The target was a DUF3575 domain-containing protein from Chryseobacterium.

Target sequence: MKKYFVLAFLISTVTANAQLLENAAINVAYRYSGRNVLQAGLEFRIGDSRYQSVILGPSMLYTRINQTDKFLPEANVYYTNNGQLYGVSINQYSLEPRIGISLFNMLFLNTGYAFPIHKDKYFKGITFGVQFNIAPNNSKFYDKMRIM

Starting minibinder sequence: SHEKRKSLKKLAKTLKIAMPLLLAFMAYNTRQFIKNYPKADDPEEDKAWFIGEMKMTIAVYQAMEALLIAVEKELN

The two are predicted to dock like this:
């Protein structure tokens, strides 16, 4: 019995992932949060609104701390509305609310503030970011007109 | 100072590369709009959206241009 529930769950997950891929992008970014940070990640646009979006994204941050390479997971939530961008990012070291500009959901330009949430304050203060979102041609991730 | 001047030169070089790329970005999105607009299922909404996105993109370009002018003035 347990094996059939696991199989059903796996089949459901694969089906949901196919729908997520229609609304998915990969991203690459440069950020400054008291130190230089490179980012790569995934982003998923939620809903079917044409020019408004909620975007969820797991990402991986790369930076150097004390001459050591660090790779840090991060969770991101964004809201875009007609070029306006609002977001919150959280990783083990910081909570970072952000505001900025979304150009066609292809390019995010943002600024925010990293609040340290760890005794090691590696990410802090006023932040800046440039992010490129890369999606397939027929993806629903980008803001675009609907054609008949 | 030498370090300030080095940073300003690097910023100016970055802006001189980024600004043409942003123009190419605007051109690409304009071409896609012109191509698809005759087939749009809600042309007035789609036109308003495109105008808004392009105004924002132009504002970003103008900010980069103003910054480059200020940086080059400081270097002279």
């Amino acid at each position: 019995m347990k094996k059939y529930f696991v199989l059903a769950f796996l089949i459901s997950t694969v089906t949901a992932n196919a729908q997520l891929l229609e609304n998915a992008a990969i991203n690459v970014a440069y950020r400054y949060s008291g130190r230089n940070v490179l980012q790569a990640g995934l982003e998923f646009r939620i809903g079917d609104s044409r020019y408004q979006s909620v975007i969820l994204g797991p990402s991986m941050l790369y930076t150097r701390i004390n001459q050591t390479d660090k790779f840090l997971p991060e969770a991101n939530v964004y809201y875009t509305n007609n070029g306006q961008l609002y977001g919150v990012s959280i990783n083990q070291y910081s909570l970072e609310p952000r505001i900025g500009i979304s150009l066609f959901n292809m390019l995010f330009l943002n600024t925010g503030y990293a609040f340290p949430i760890h005794k090691d304050k590696y990410f802090k203060g006023i932040t800046f970011g440039v992010q490129f979102n890369i999606a397939p041609n027929n993806s629903k991730f980008y803001d675009k007109m609907r054609i008949m | 100072s030498h370090e300030k001047r080095k940073s300003l030169k690097k910023l100016a070089k970055t802006l001189k590369i980024a600004m043409p790329l942003l123009l190419a970005f605007m051109a690409y999105n304009t071409r896609q709009f012109i191509k698809n607009y005759p087939k749009a299922d809600d042309p007035e909404e789609d036109k308003a959206w495109f105008i808004g996105e392009m105004k924002m993109t132009i504002a970003v370009y103008q900010a980069m241009e103003a910054l480059l002018i200020a940086v080059e003035k400081e270097l002279n």

All structures and binding outcomes described here were predicted by computation, and none was measured.

## Mutant 1: T57W

T57W, in the binder's second helix, sent computed binding sharply down from that of the starting design. The threonine had rested against target L103, whereas the tryptophan mutant could not be placed reliably on the target. The large indole probably needed more room than this spot offered. The starting design remained the incumbent, the best so far and the basis for the next substitution.

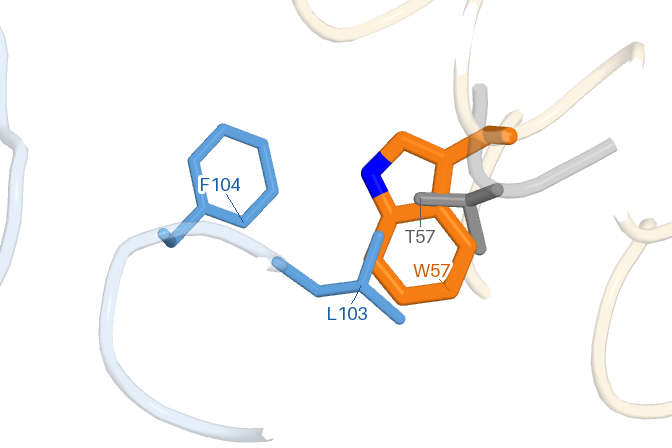
T57W near target L103 and F104, with the old side chain in gray, the new one in orange and target residues in blue. Only one of the repeated predictions is pictured each time, with dashes for its possible hydrogen bonds; the text follows the consensus of the predictions, so the two can differ.

## Mutant 2: D41M

D41M, in the binder's loop, was predicted to bind better. The aspartate had touched only target M148. Methionine lay along target R146, I147 and M148, and its backbone formed a hydrogen bond with that of R146. Next door, binder D42 gained a salt bridge to target R50. A flexible, nonpolar side chain plausibly suited the target's partly hydrophobic C-terminal tail and helped the backbones pair. This mutant became the incumbent.

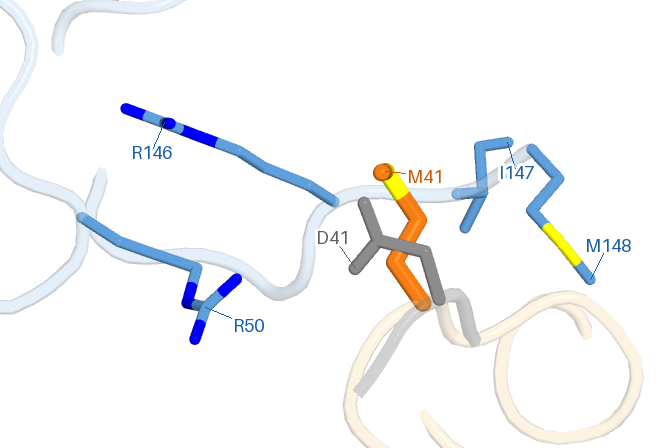
D41M with target R50, R146, I147 and M148.

## Mutant 3: F25Y

F25Y, in the first helix, ranked far worse than the incumbent and was dropped. The phenylalanine had nestled against a hydrophobic patch made of target L103, F104 and M106, and with tyrosine no dependable complex emerged. Since the only addition was a hydroxyl, the likely cost was crowding or the burial of a polar group without a partner.

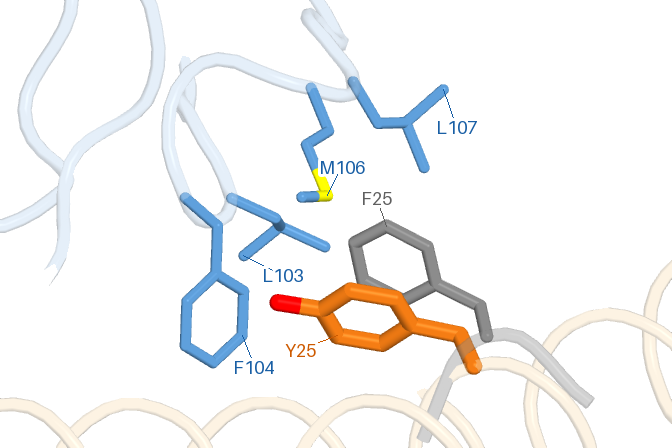
F25Y overlaid on the earlier design's pose, with target L103, F104, M106 and L107.

## Mutant 4: E53L

Computed binding fell steeply with E53L, in the second helix. The glutamate had hydrogen-bonded to the backbone of target G83 and F104 and leaned against F104, although it lay near the like charge of target D143. Leucine removed that charge but could not make side-chain hydrogen bonds, and the binder's placement became uncertain. The bonds apparently outweighed any repulsion, and E53 was retained.

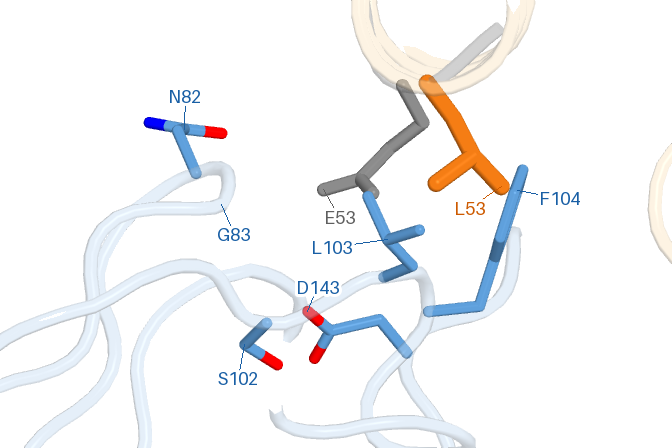
E53L superimposed on the earlier pose, among target residues including G83, F104 and D143.

## Mutant 5: D42W

The loop substitution D42W ranked worse and was not kept. It exchanged the salt bridge with target R50 for contact with target I147. Binder F25 gained a contact with target L107, but binder F33 and N36 lost target M145, and binder K39 lost target I147. The new nonpolar contacts seemed too little to repay the missing charge pair and a looser hold on the tail.

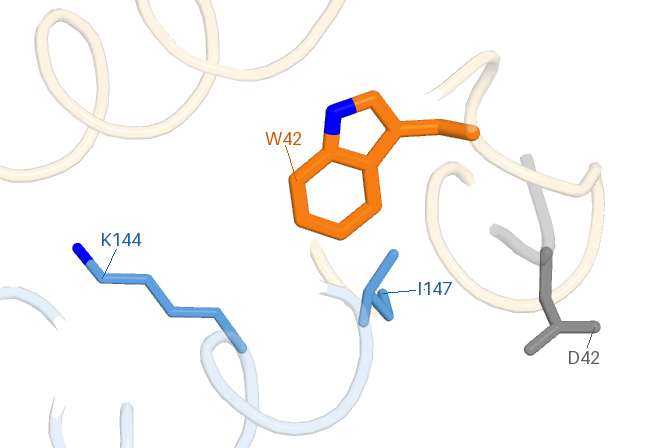
D42W with target K144 and I147, the old binder laid onto the new pose.

## Mutant 6: Y28D

With Y28D, in the first helix, computed binding went down. In the incumbent, the tyrosine formed a hydrogen bond with target N137. Aspartate found no consistent partner on the target, and binder M56 also lost its contact with target L103. The small, charged side chain probably could not stand in for a long aromatic one tipped with a hydroxyl, and Y28 stayed.

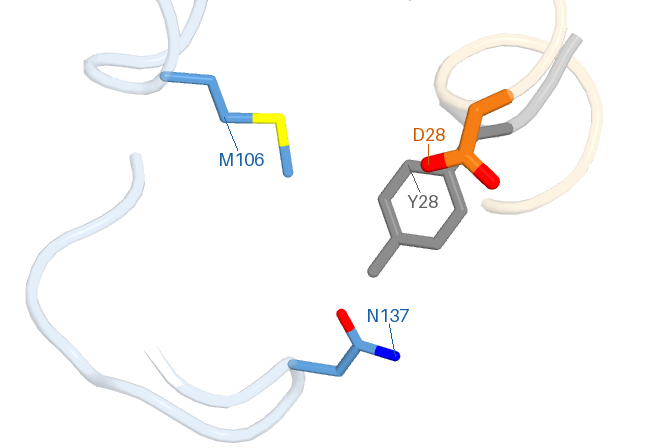
Y28D beside target M106 and N137.

## Mutant 7: F50I

F50I, in the second helix, was predicted to bind far worse, leaving the incumbent in place. The phenylalanine had met target F104, and the isoleucine mutant yielded no trustworthy bound arrangement. Both side chains were hydrophobic, which suggested that the reach and flat face of the ring mattered beyond its nonpolar character.

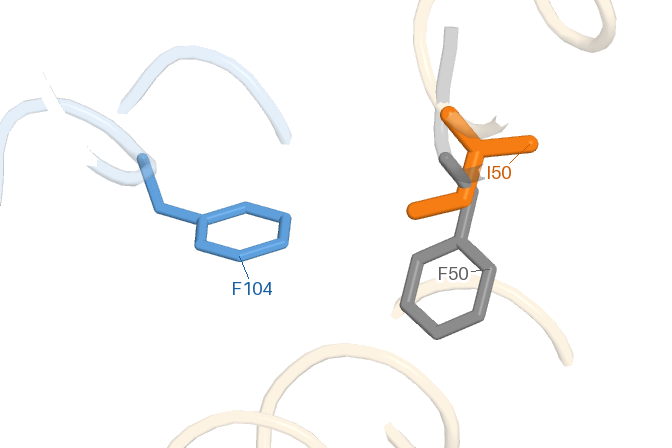
F50I next to target F104.

## Mutant 8: W49M

W49M, also in the second helix, lowered computed binding greatly and was discarded. The tryptophan had spanned target Y51, F104, D143 and K144, linking loops far apart in sequence. With methionine, the prediction did not settle on a reliable complex. A narrow, flexible chain presumably could not cover the surface that the broad indole had occupied.

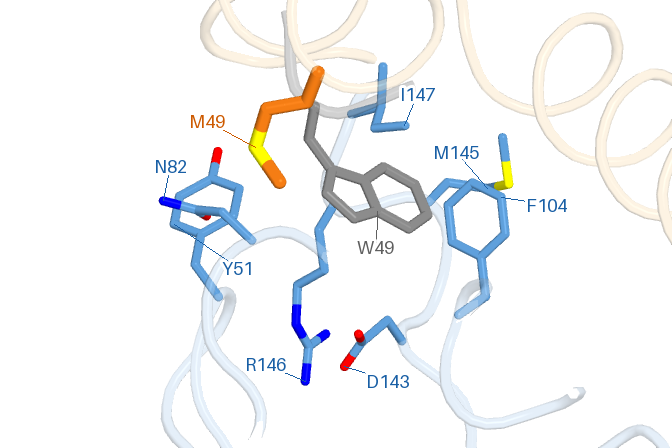
W49M among target residues including Y51, F104, D143 and M145.

## Mutant 9: W49Q

W49Q ranked worse than the incumbent and was set aside. Of the tryptophan's partners on the target, glutamine kept Y51 and gave up F104, D143 and K144. Binder E53 also lost its hydrogen bond to the backbone of target G83, hinting that the indole supported its neighbor one helical turn away. The contacts did not explain why glutamine cost less than methionine.

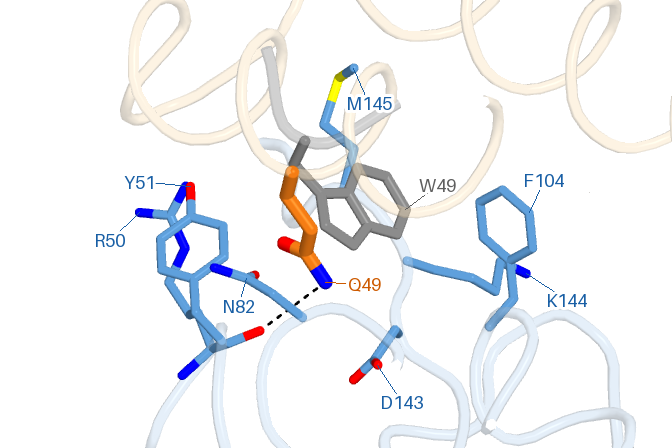
W49Q with nearby target residues including Y51, F104, D143 and K144.

## Mutant 10: F25W

A large drop in computed binding followed F25W, and the incumbent stood. Where phenylalanine had fitted against target L103, F104 and M106, tryptophan left the binder without a well-defined position. Together with F25Y, this suggested that the patch did not accept just any aromatic ring, since both replacements were larger and carried a polar group.

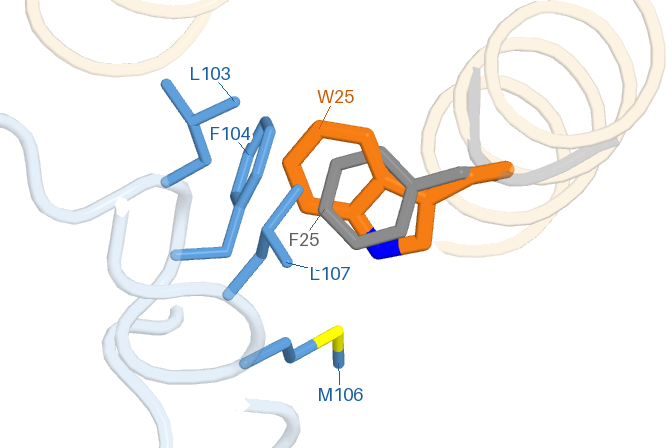
F25W laid onto the earlier pose, beside target L103, F104, M106 and L107.

## Mutant 11: E53F

E53F was predicted to bind much worse and was not carried forward. A ring might in principle have stacked on target F104, but it could not reproduce the glutamate's hydrogen bonds to the backbone of target G83 and F104, and no credible complex resulted. As with leucine, nonpolar bulk appeared to be a poor exchange for those directed bonds.

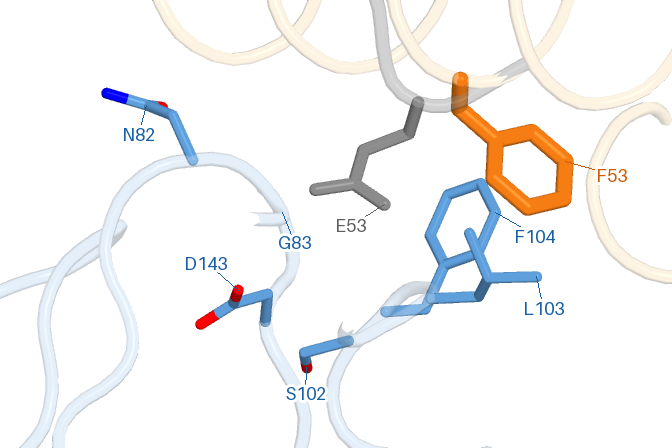
E53F overlaid on the earlier pose, with target residues including G83, L103, F104 and D143.

## Mutant 12: E53D

E53D ranked far worse, so the glutamate stayed. Aspartate preserved the carboxylate on a chain shorter by one methylene, yet the mutant could not be positioned with any certainty. Charge alone was therefore insufficient. The likeliest reading was that the full length of glutamate was needed to reach the backbone of target G83 and F104.

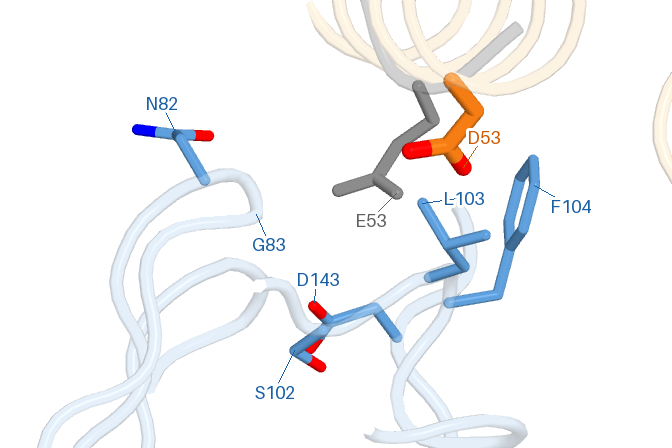
E53D superimposed on the earlier pose, near target G83, S102, F104 and D143.

## Mutant 13: N29H

Computed binding went up with N29H, in the first helix. Asparagine had contacted target F104, and histidine kept that contact while extending to target M106. Binder F25 also picked up target L107. The imidazole probably offered a broader face to this hydrophobic patch while remaining polar. N29H joined D41M in the new incumbent.

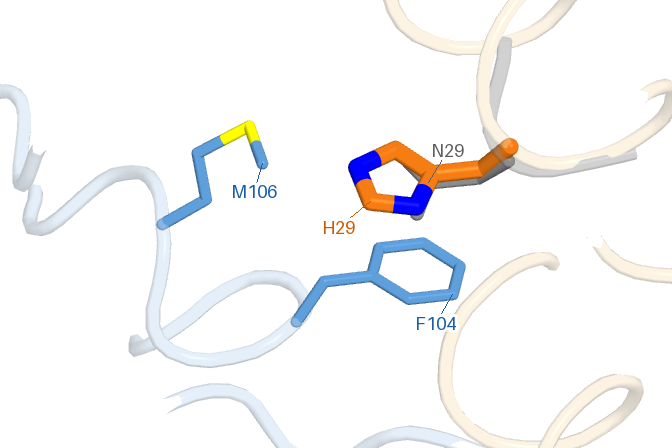
N29H against target F104 and M106.

## Mutant 14: Y28E

Y28E was predicted to bind far worse than the new incumbent and was rejected. It removed the tyrosine that hydrogen-bonded to target N137, and the modelled complex became unreliable. Being longer than aspartate did not make glutamate a workable replacement. Loss of the phenol ring, addition of a negative charge, or both could have accounted for the two results.

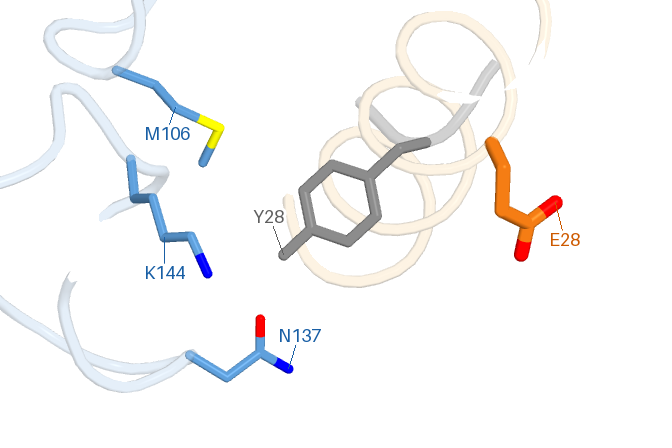
Y28E laid onto the earlier pose, with target M106, N137 and K144.

## Mutant 15: V60Y

V60Y, in the second helix, brought computed binding far down, and the incumbent was unchanged. Valine had made a compact nonpolar contact with L109, on a target strand. The tyrosine mutant had no convincing placement. As at binder position 57, a turn away, a large ring may have been too much for the space between helix and strands.

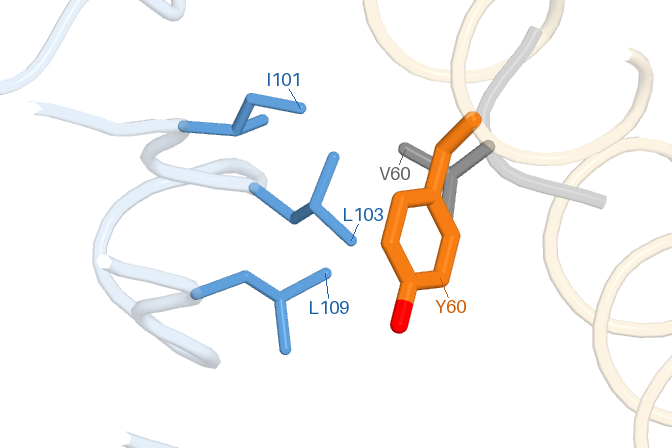
V60Y facing target I101, L103 and L109.

## Mutant 16: E45V

E45V, early in the second helix, ranked better. Glutamate and valine both contacted target Y51, so the contacts alone did not explain the gain. The glutamate's salt bridge to target R50 in the starting design was already absent in the incumbent. Valine may thus have shed a dispensable charge from an acidic stretch of the binder while giving the tyrosine ring a nonpolar neighbor. The incumbent now carried D41M+N29H+E45V.

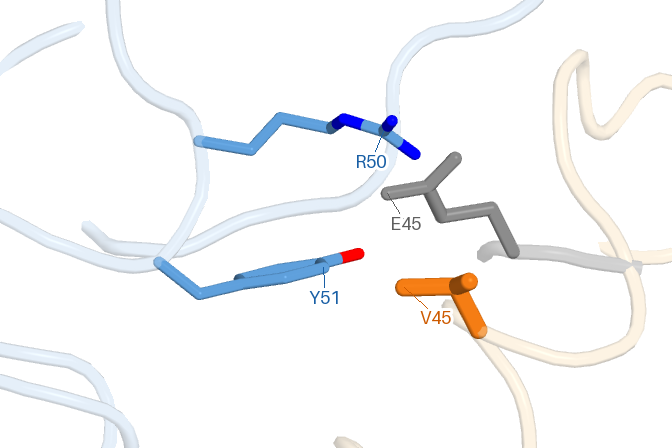
E45V alongside target R50 and Y51.

## Mutant 17: D46F

With D46F, in the second helix, the binder was predicted to bind far worse. The aspartate had formed a salt bridge with target R50, hydrogen-bonded to target Y51 and touched target M145. Phenylalanine could supply neither polar interaction, which probably explained why no reliable complex was found. Unlike the acid just removed from position 45, this one had a charged partner, and it was retained.

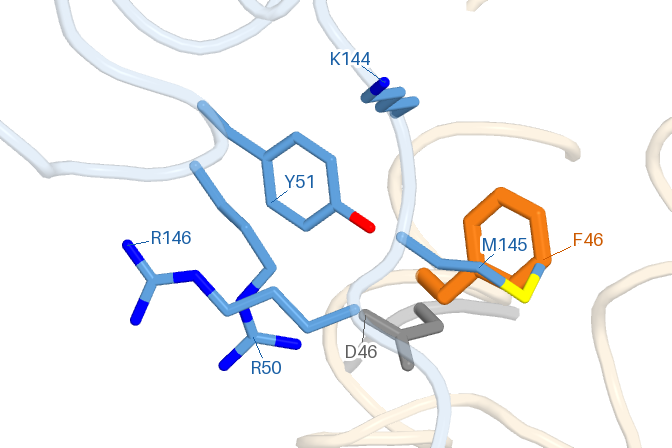
D46F overlaid on the earlier pose, with target residues including R50, Y51 and M145.

## Mutant 18: W49K

W49K ranked far below the incumbent and was dropped. Lysine might have paired with target D143, but the prediction was too uncertain to support any such contact. Like methionine and glutamine, it lacked the wide aromatic surface that tryptophan presented to target Y51, F104, D143 and K144, the simplest explanation for all three losses.

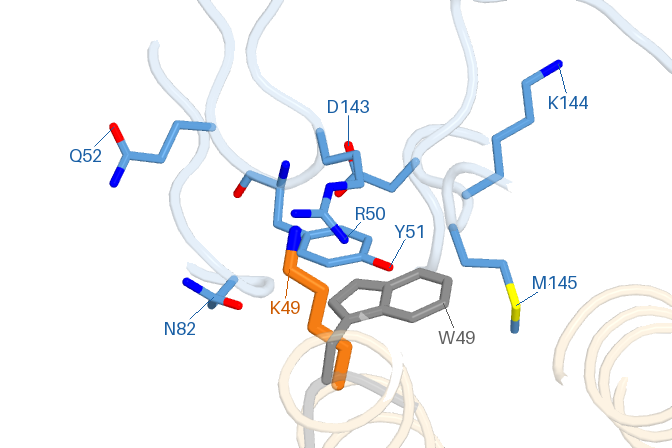
W49K superimposed on the earlier pose, among target residues including Y51, D143 and K144.

## Mutant 19: E53D

E53D, this time made on the D41M+N29H+E45V incumbent, again sent computed binding steeply down and was not kept. The glutamate had still been bonded to the backbone of target G83 and F104, and shortening it once more left the binder's position unresolved. The gains at binder positions 29 and 45 evidently had not relaxed the need for its reach.

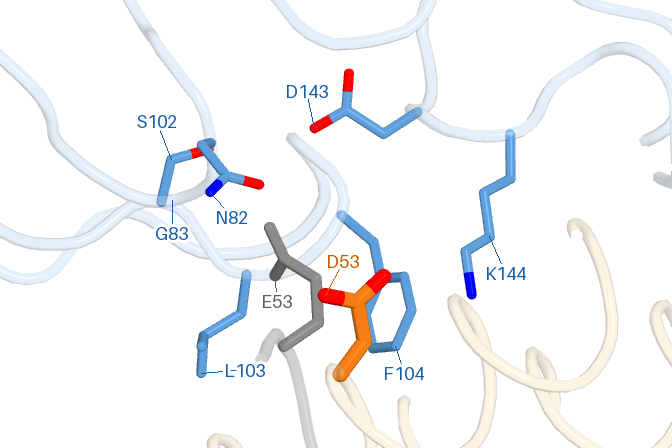
E53D with target residues including G83, F104, D143 and K144.

## The final design and its lessons

The best design overall was N29H+D41M+E45V. It ranked far better than the starting design, and its interface was predicted with confidence.

Final sequence: SHEKRKSLKKLAKTLKIAMPLLLAFMAYHTRQFIKNYPKAMDPEVDKAWFIGEMKMTIAVYQAMEALLIAVEKELN

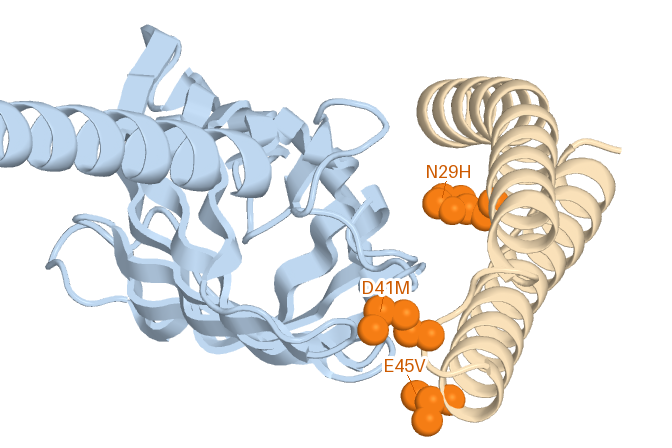
The whole final complex, with the target in pale blue, the binder in pale orange and the side chains that differ from the start as orange spheres.

The predictions favored a binder that surrounded target L103, F104 and M106 with closely fitting side chains. On the binder, this meant phenylalanine at 25 and 50, histidine at 29, and a tryptophan at 49 broad enough to bridge from target F104 to Y51, D143 and K144. Compact residues were preferred over large rings at binder positions 57 and 60, where threonine and valine faced target L103 and L109.

They also favored specific polar partners. Binder E53 reached the backbone of target G83 and F104 and tolerated none of the replacements tried, despite the nearby negative charge. Binder D42 and D46 paired with target R50, and binder Y28 hydrogen-bonded to target N137. Acids without a salt bridge at binder positions 41 and 45 were better replaced by nonpolar residues: methionine along the target's R146 to M148 tail, and valine against target Y51. Binder F33, N36 and K39 also held the target's C-terminal stretch, and binder M56 touched target G83, but their preferences went untested.

For predicted binding, the changes to avoid in the binder were larger rings at 25, 57 and 60, loss of the aromatic side chain at 49 or 50, acids at 28, aromatic replacements for the salt-bridging aspartates at 42 and 46, and a shorter or nonpolar residue at 53.